The target is a DUF6898 domain-containing protein from Alphaproteobacteria.

Target sequence: MSQPKPGEIYIEFTVIGQQVKAVAVDATTGVEVSVFGPTSVSKQDLQNLAVRKLKRRLEQLGNG

Starting nanobody, numbered sequentially along its chain: EVQLVESGGGLVQPGGSLTLSCAASGFTFSLEDMAWYRQAPGKKRELVAGIDDFGDAIYADSVKGRFTISRDNAKNSVYLQMNSLRAEDTAVYYCAAILDKGVSSDSVKYYWGQGTLVTVSS

Predicted structure:
Amino acid sequence: MSQPKPGEIYIEFTVIGQQVKAVAVDATTGVEVSVFGPTSVSKQDLQNLAVRKLKRRLEQLGNG
Amino acid sequence: EVQLVESGGGLVQPGGSLTLSCAASGFTFSLEDMAWYRQAPGKKRELVAGIDDFGDAIYADSVKGRFTISRDNAKNSVYLQMNSLRAEDTAVYYCAAILDKGVSSDSVKYYWGQGTLVTVSS
């Protein structure tokens, strides 16, 4: 089981001081990105931003 | 050497507008996430708005709909358009570049400007 399902994305949130970090990881490639948001932001909004950034980063890498 | 230089702060009436600018040098600007933070007297520095290297933005609830962050990678600059200003927006505003080291790390590297003061006088 070296090949997870395509499109699987793992999300982790960490509070750092007065902001929240969200990390999105593509399960297939191990590519990861992070975004930061204020503590007042909904976790869904921050997650959506992280997933969008990851997908755009994967497109950059896959276009080579 | 990394330099971030803010400008555009000043005194403004409630309901007014200001545009803050941050000129960056000494690093590959197009690869870094950028942000505006602010610190009011007696309060902790807080993230106001962030913008990733693709140009996607996120905002504190207190400024959504009033503030817009943007970046111009050709000019190595990040901007904060502040509309409908309120007394509670009075603070020193700092431009930041955010360097992150990993998923579980609580170690976050920031590059900071000297700050620009925004005063909203009621």

All structures and outcomes described here are computed predictions, and none comes from an experiment.

## Variant 1: S104G

Problem: How does S104G, in the binder's CDR3, change affinity for the target?

Solution: It is predicted to leave affinity about unchanged. S104 has no steady partner, whereas glycine makes a backbone hydrogen bond to target K21. Elsewhere, binder K64 loses its salt bridge to target D45, which may offset the gain. The starting design remains the reference, the best design so far.

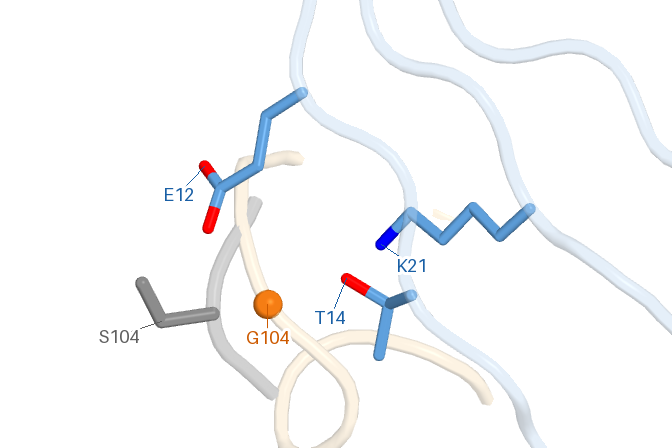
S104G near target E12, T14 and K21, with the old side chain in gray, the new in orange and target residues in blue. Here and below, any dashes link polar atoms that lie close in one sampled model; a bond that most other predictions lack is treated as absent in the text.

## Variant 2: V103L

Problem: In what direction, if any, would V103L in CDR3 move binding?

Solution: Predicted binding stays put. The longer leucine keeps valine's contact with target V23 and also reaches E32. Target Q19 gains a hydrogen bond from binder Y37 and packing from binder Y110, yet these additions bring no clear benefit, and the change is dropped.

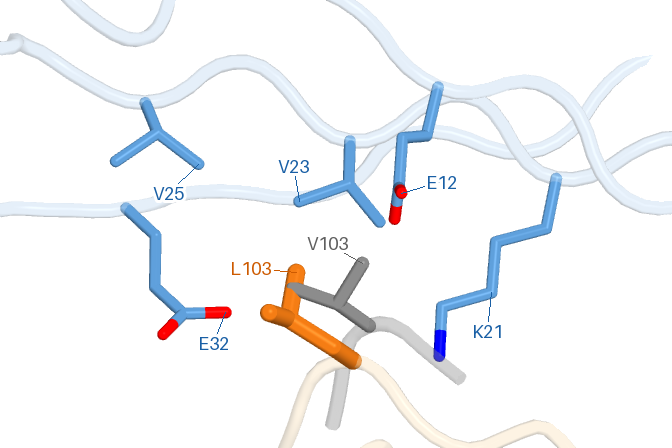
V103L beside target K21, V23 and E32.

## Variant 3: D56L

Problem: Could D56L in CDR2 give the binder a tighter hold?

Solution: No, the modelled hold is looser. D56 lies against target R52 and forms salt bridges with both R52 and R56. The variant cannot be placed reliably, but leucine has no charge to offer these arginines, a likely reason for the decline.

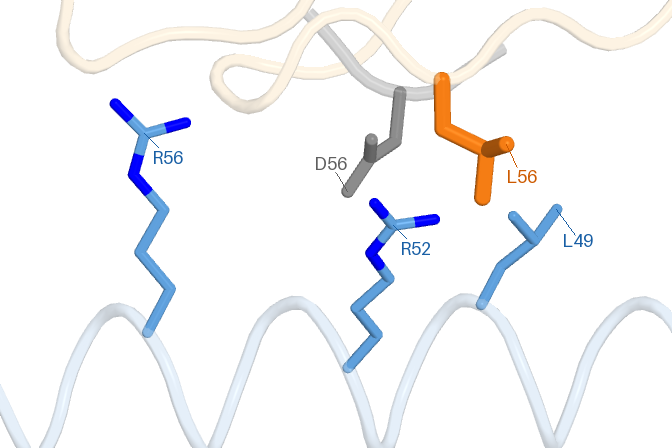
D56L with target L49, R52 and R56.

## Variant 4: G102I

Problem: Is the CDR3 variant G102I worth pursuing for binding?

Solution: Not for binding, which is computed to be much the same. Glycine's backbone hydrogen bond to target K21 gives way to isoleucine packing against E32 and V33. Binder Y37 and Y110 engage target Q19, while binder V103 leaves target V23. The trade appears even, and the reference stands.

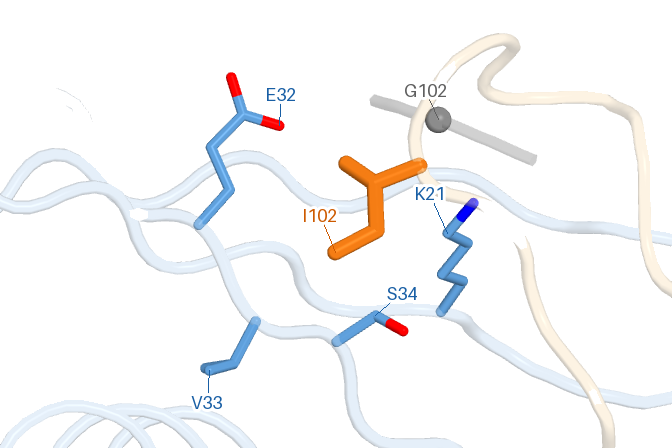
G102I among target K21, E32, V33 and S34.

## Variant 5: D52E/S105T

Problem: How does D52E/S105T change affinity for the target?

Solution: Predicted affinity hardly moves. In CDR2, D52 rests against target K53, whereas the longer glutamate forms a salt bridge with target R56. Binder F54 meanwhile loses its backbone hydrogen bond to that arginine. In CDR3, position 105 merely goes from grazing target I16 to grazing K21. Neither change is kept.

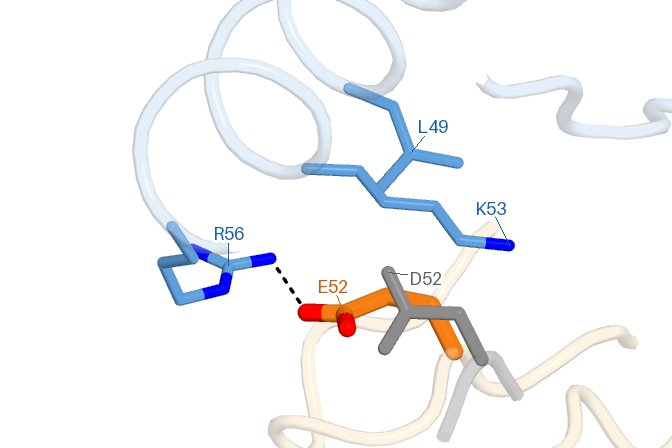
D52E near target L49, K53 and R56.

## Variant 6: V108Y

Problem: In what direction, if any, would V108Y in CDR3 move binding?

Solution: Downward, by prediction. V108 sits against the hydrophobic target residues I16 and F36. Tyrosine may be too large for that space, though the variant's placement is too uncertain to show its contacts.

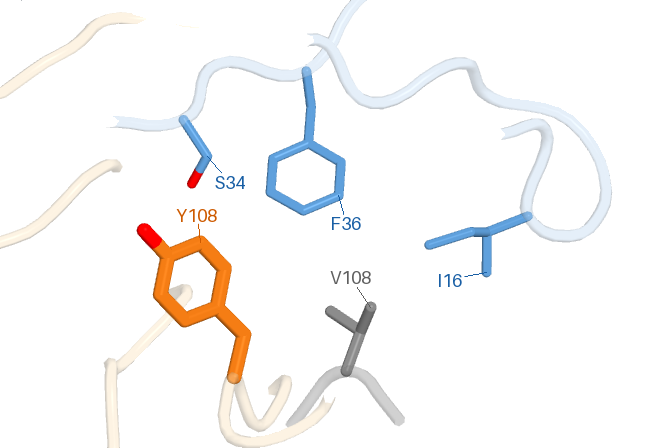
V108Y, laid onto the earlier design's pose, with target I16, S34 and F36.

## Variant 7: F54W

Problem: Could F54W in CDR2 tighten the binder's hold?

Solution: No, a looser hold is expected. F54 lies along a target helix, touching K53, R56, R57 and Q60, with a backbone hydrogen bond to R56. Such long side chains offer a ring plenty of carbon surface. Tryptophan yields no dependable arrangement, so a poor fit of its larger ring is only an inference.

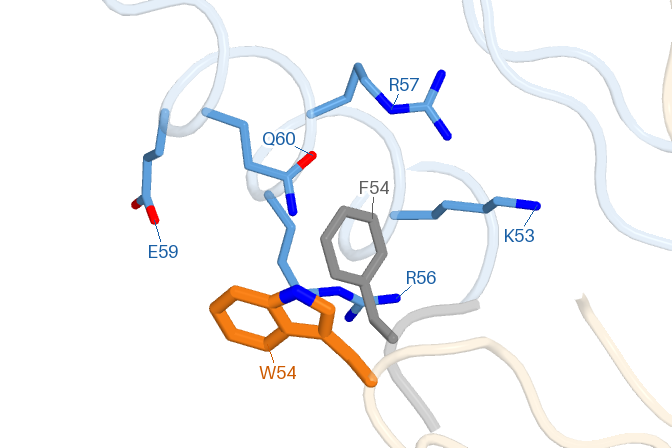
F54W against target K53, R56, R57 and Q60.

## Variant 8: Y110F

Problem: Is the CDR3 variant Y110F worth pursuing?

Solution: Yes, it is predicted to bind better, and it becomes the reference. Y110 only brushes target Q19. Without the hydroxyl, the ring packs against Q19, which also gains a hydrogen bond from binder framework residue Y37. Similar contacts arise with V103L and G102I to no advantage, so they do not fully explain the gain.

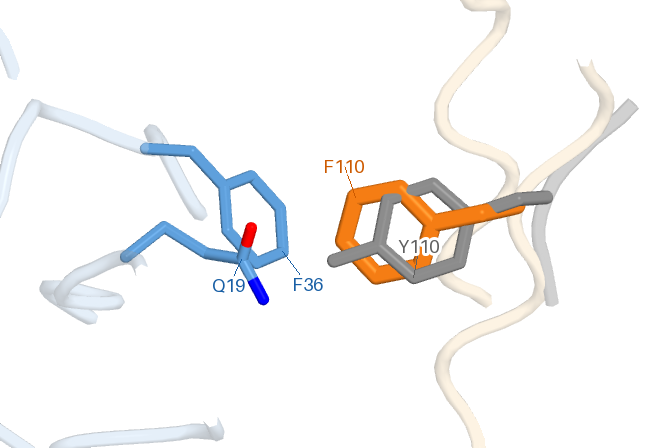
Y110F beside target Q19 and F36.

## Variant 9: V103P

Problem: What does V103P in CDR3 do to affinity?

Solution: Computed affinity stays about level. In the current reference, V103 makes a backbone hydrogen bond to target K21 and touches V23. Proline keeps only the hydrogen bond, and binder V108 loses contact with target K21. That packing seems dispensable, but the reference does not change.

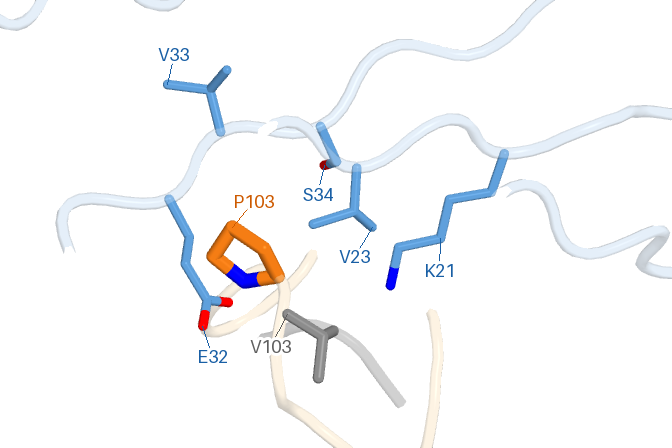
V103P near target K21, V23 and E32.

## Variant 10: D53E

Problem: Which way, if at all, would D53E in CDR2 move binding?

Solution: Upward, in the prediction. D53 forms salt bridges with target K53 and R57, while glutamate pairs with R57 alone. Binder S105 gains a backbone hydrogen bond to target K21, and binder F54, S105 and V108 lose packing against target R57, I16 and K21, respectively. The longer acid may meet R57 at a better angle, though the contacts leave the cause unclear. D53E joins Y110F in the reference.

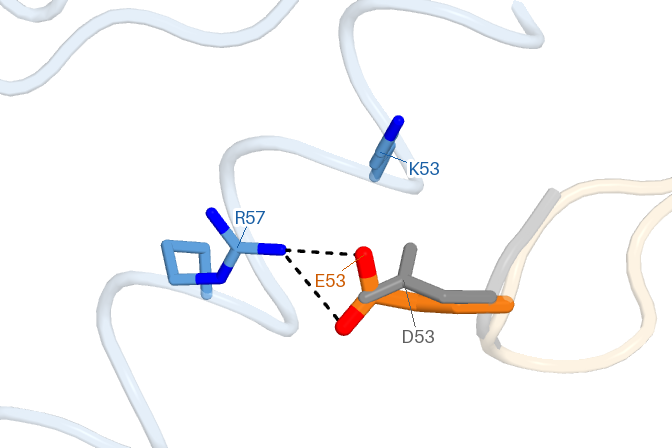
D53E with target K53 and R57.

## Variant 11: D52T/V103P

Problem: Could D52T/V103P, spanning CDR2 and CDR3, give a tighter hold?

Solution: Yes, the modelled hold is tighter, and both changes are carried forward. Threonine keeps aspartate's contact with target K53 and adds L49, a natural partner for its methyl group. Binder F54 also regains target R57.

Proline gives up valine's backbone hydrogen bond to target K21 and its packing against V23 and E32, now only skimming E32. Binder G102 loses its own bond to K21, and binder D100 and F110 stop packing against target F36 and Q19, respectively. This variant alone cannot divide the credit between the two changes.

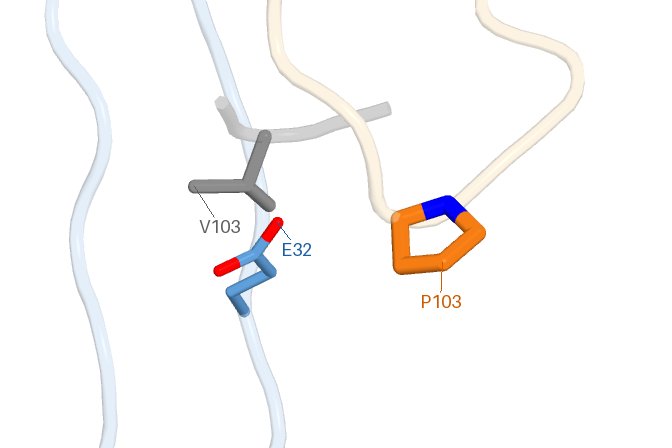
V103P near target E32, with the old binder laid onto the new pose.

## Variant 12: D56K

Problem: Is the CDR2 variant D56K worth pursuing for binding?

Solution: No, it is predicted to bind far worse. The aspartate that bridges target R52 and R56 becomes a positive residue, and no trustworthy complex emerges. Lysine cannot make those salt bridges and probably repels both arginines.

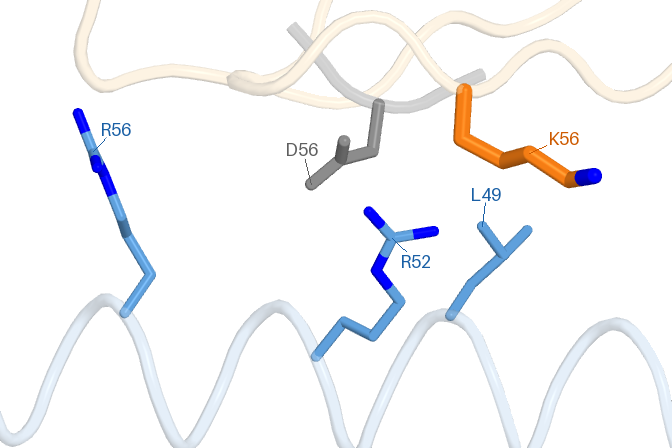
D56K beside target L49, R52 and R56.

## Variant 13: F54E

Problem: How does F54E in CDR2 change affinity?

Solution: It lowers predicted affinity sharply. The ring spans target K53, R56, R57 and Q60, but glutamate touches only R56, forming a salt bridge. Binder E53 loses its bridge to target R57, and binder T52 leaves target K53. New contacts, including a bridge from binder D100 to target K53, do not compensate. Even on this positive helix, a well-fitted ring seems worth more than another acid.

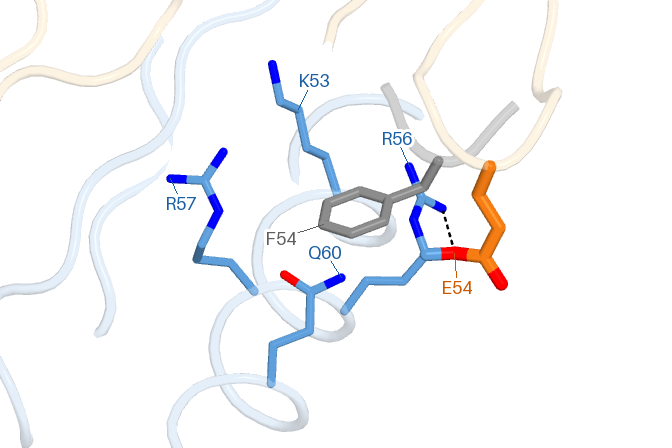
F54E with target K53, R56, R57 and Q60.

## Variant 14: D100Q/V108T

Problem: In what direction, if any, would D100Q/V108T in CDR3 move binding?

Solution: In neither direction, by prediction. Glutamine loses aspartate's hydrogen bond to target S34 and only grazes E32 and V33. Threonine, shaped much like valine, stays against target F36. Binder S105 gains packing with target V23 and hydrogen bonds to E32, while binder I58 leaves target D45. Gains and losses may cancel, and the reference stands.

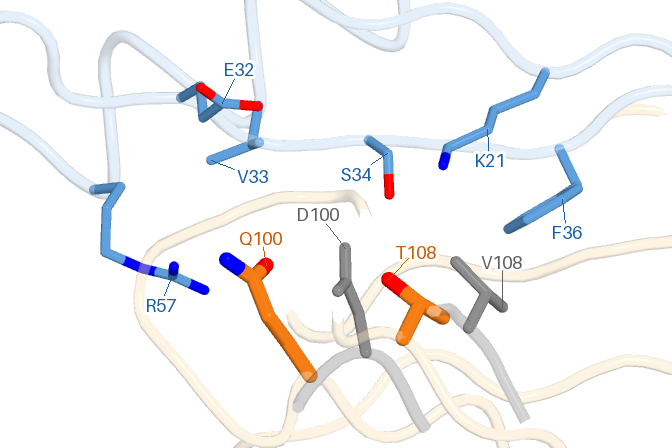
D100Q/V108T among target E32, V33, S34 and F36.

## Variant 15: D100Y

Problem: Could D100Y in CDR3 give the binder a tighter hold?

Solution: No, the computed hold is much looser. Tyrosine replaces the hydrogen bond to target S34 with packing along S34, V35 and F36. In the binder's framework, K44 loses target Q18, L47 loses target F36 and G37, and D61 comes near the like-charged target D45. The bulky ring may shift the whole binder, making local contacts at the expense of distant ones.

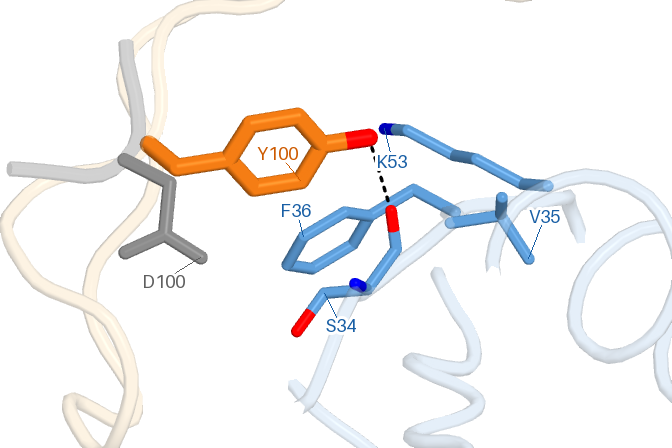
D100Y near target S34, V35, F36 and K53.

## Variant 16: T52D

Problem: Is T52D, which restores the original CDR2 residue, worth pursuing?

Solution: No, predicted binding is far weaker. Aspartate still touches target K53 but loses L49, and binder I58 loses target D45. Because binder P103 stays in place, this variant isolates position 52 and shows that threonine matters in the reference. A likely reason is that it suits the nonpolar L49 better than a carboxylate does.

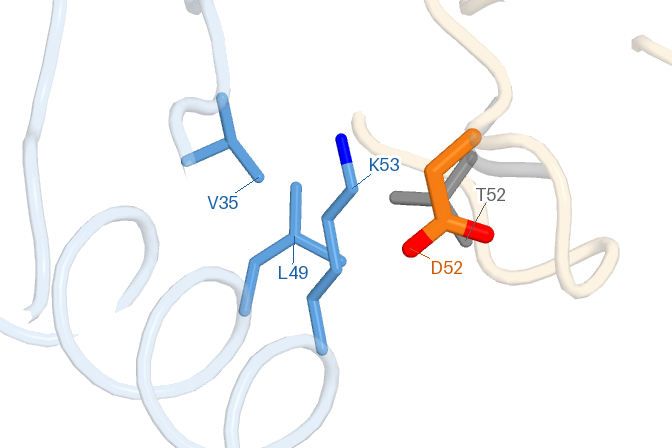
T52D beside target V35, L49 and K53.

## Variant 17: I58L

Problem: How does I58L in CDR2 change affinity?

Solution: It is expected to lower it. I58 nestles among target P38, V41, D45, L46 and L49. Leucine loses P38 and L46, and binder D61 loses its backbone hydrogen bond to target S40. The two side chains are the same size, so the position of the branch appears to matter.

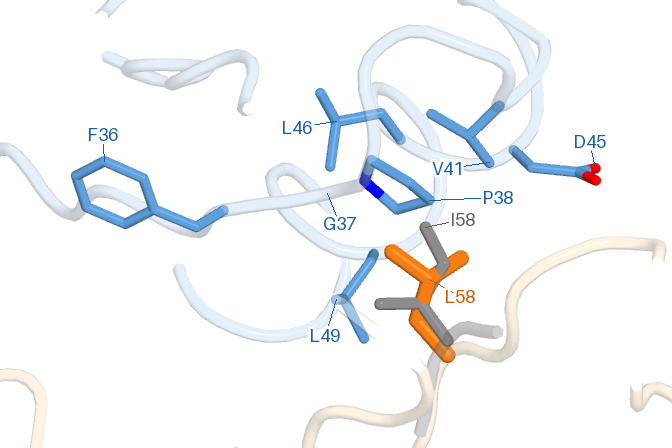
I58L among target P38, V41, D45, L46 and L49.

## Variant 18: T52N/Y59R

Problem: Which way, if at all, would T52N/Y59R in CDR2 move binding?

Solution: Steeply downward, by prediction. In the reference, T52 rests against target L49 and K53, while binder Y59 lightly touches target P38 and V41. The variant has no reliable placement. Asparagine may suit L49 poorly, as aspartate seems to, but the new arginine could also be responsible.

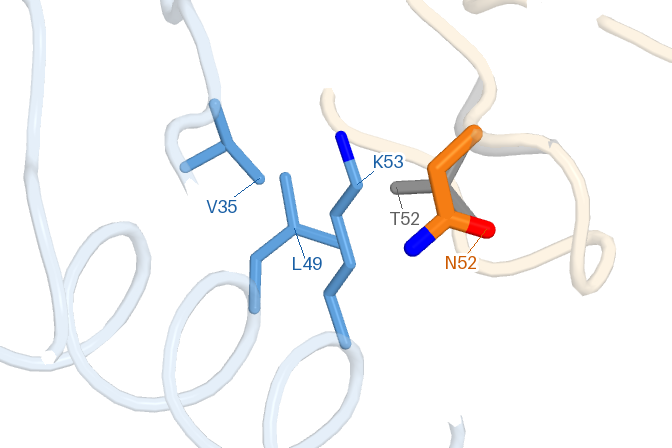
T52N, laid onto the earlier design's pose, with target V35, L49 and K53.

## Variant 19: D56S

Problem: Could D56S in CDR2 tighten the hold on the target?

Solution: No, the predicted hold is far looser, and the new contacts cannot be established. Serine is small and polar but cannot replace aspartate's salt bridges to target R52 and R56. Since leucine and lysine also fare worse, loss of the negative charge is the likeliest shared cause.

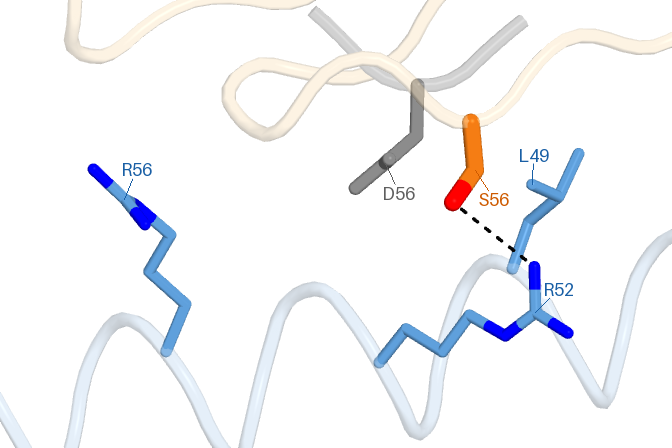
D56S near target L49, R52 and R56.

## What the predictions favor

The best design overall carries D52T/D53E/V103P/Y110F. It is predicted to bind far better than the starting nanobody, with moderate confidence in its modelled interface.

Final sequence: EVQLVESGGGLVQPGGSLTLSCAASGFTFSLEDMAWYRQAPGKKRELVAGITEFGDAIYADSVKGRFTISRDNAKNSVYLQMNSLRAEDTAVYYCAAILDKGPSSDSVKFYWGQGTLVTVSS

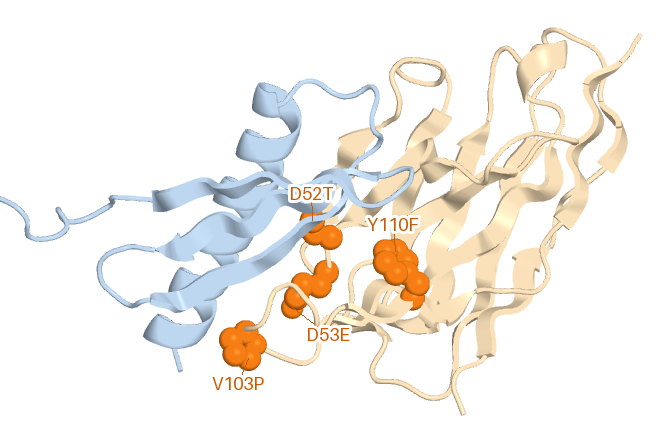
The final complex, with the target in pale blue, the binder in pale orange and the side chains of D52T/D53E/V103P/Y110F as orange spheres.

The predictions favor acidic residues facing the target's positive helix. Binder D56 pairs with target R52 and R56, binder D33 with target K53, and binder E53, preferred over aspartate, with target R57. Alongside these charges, they favor closely fitted packing from CDR2: phenylalanine at 54 along the helix, threonine at 52 against target L49, and isoleucine at 58 in the patch around target V41 and L46.

Target F36 gathers a hydrophobic group of binder residues, L47, I98, V108 and F110, with a compact side chain favored at 108 and phenylalanine over tyrosine at 110. The framework also contributes, as binder Y37, K44, D61 and K64 meet target Q19, Q18, S40 and D45, respectively. Binder positions 102 to 105 tolerate the changes tried, and extra contacts there bring no clear predicted gain.

In the binder, the predictions argue against removing the acid at 56, replacing F54 with a larger ring or an acid, returning to aspartate at 52, moving the branch at 58, and placing a bulky tyrosine at 100 or 108.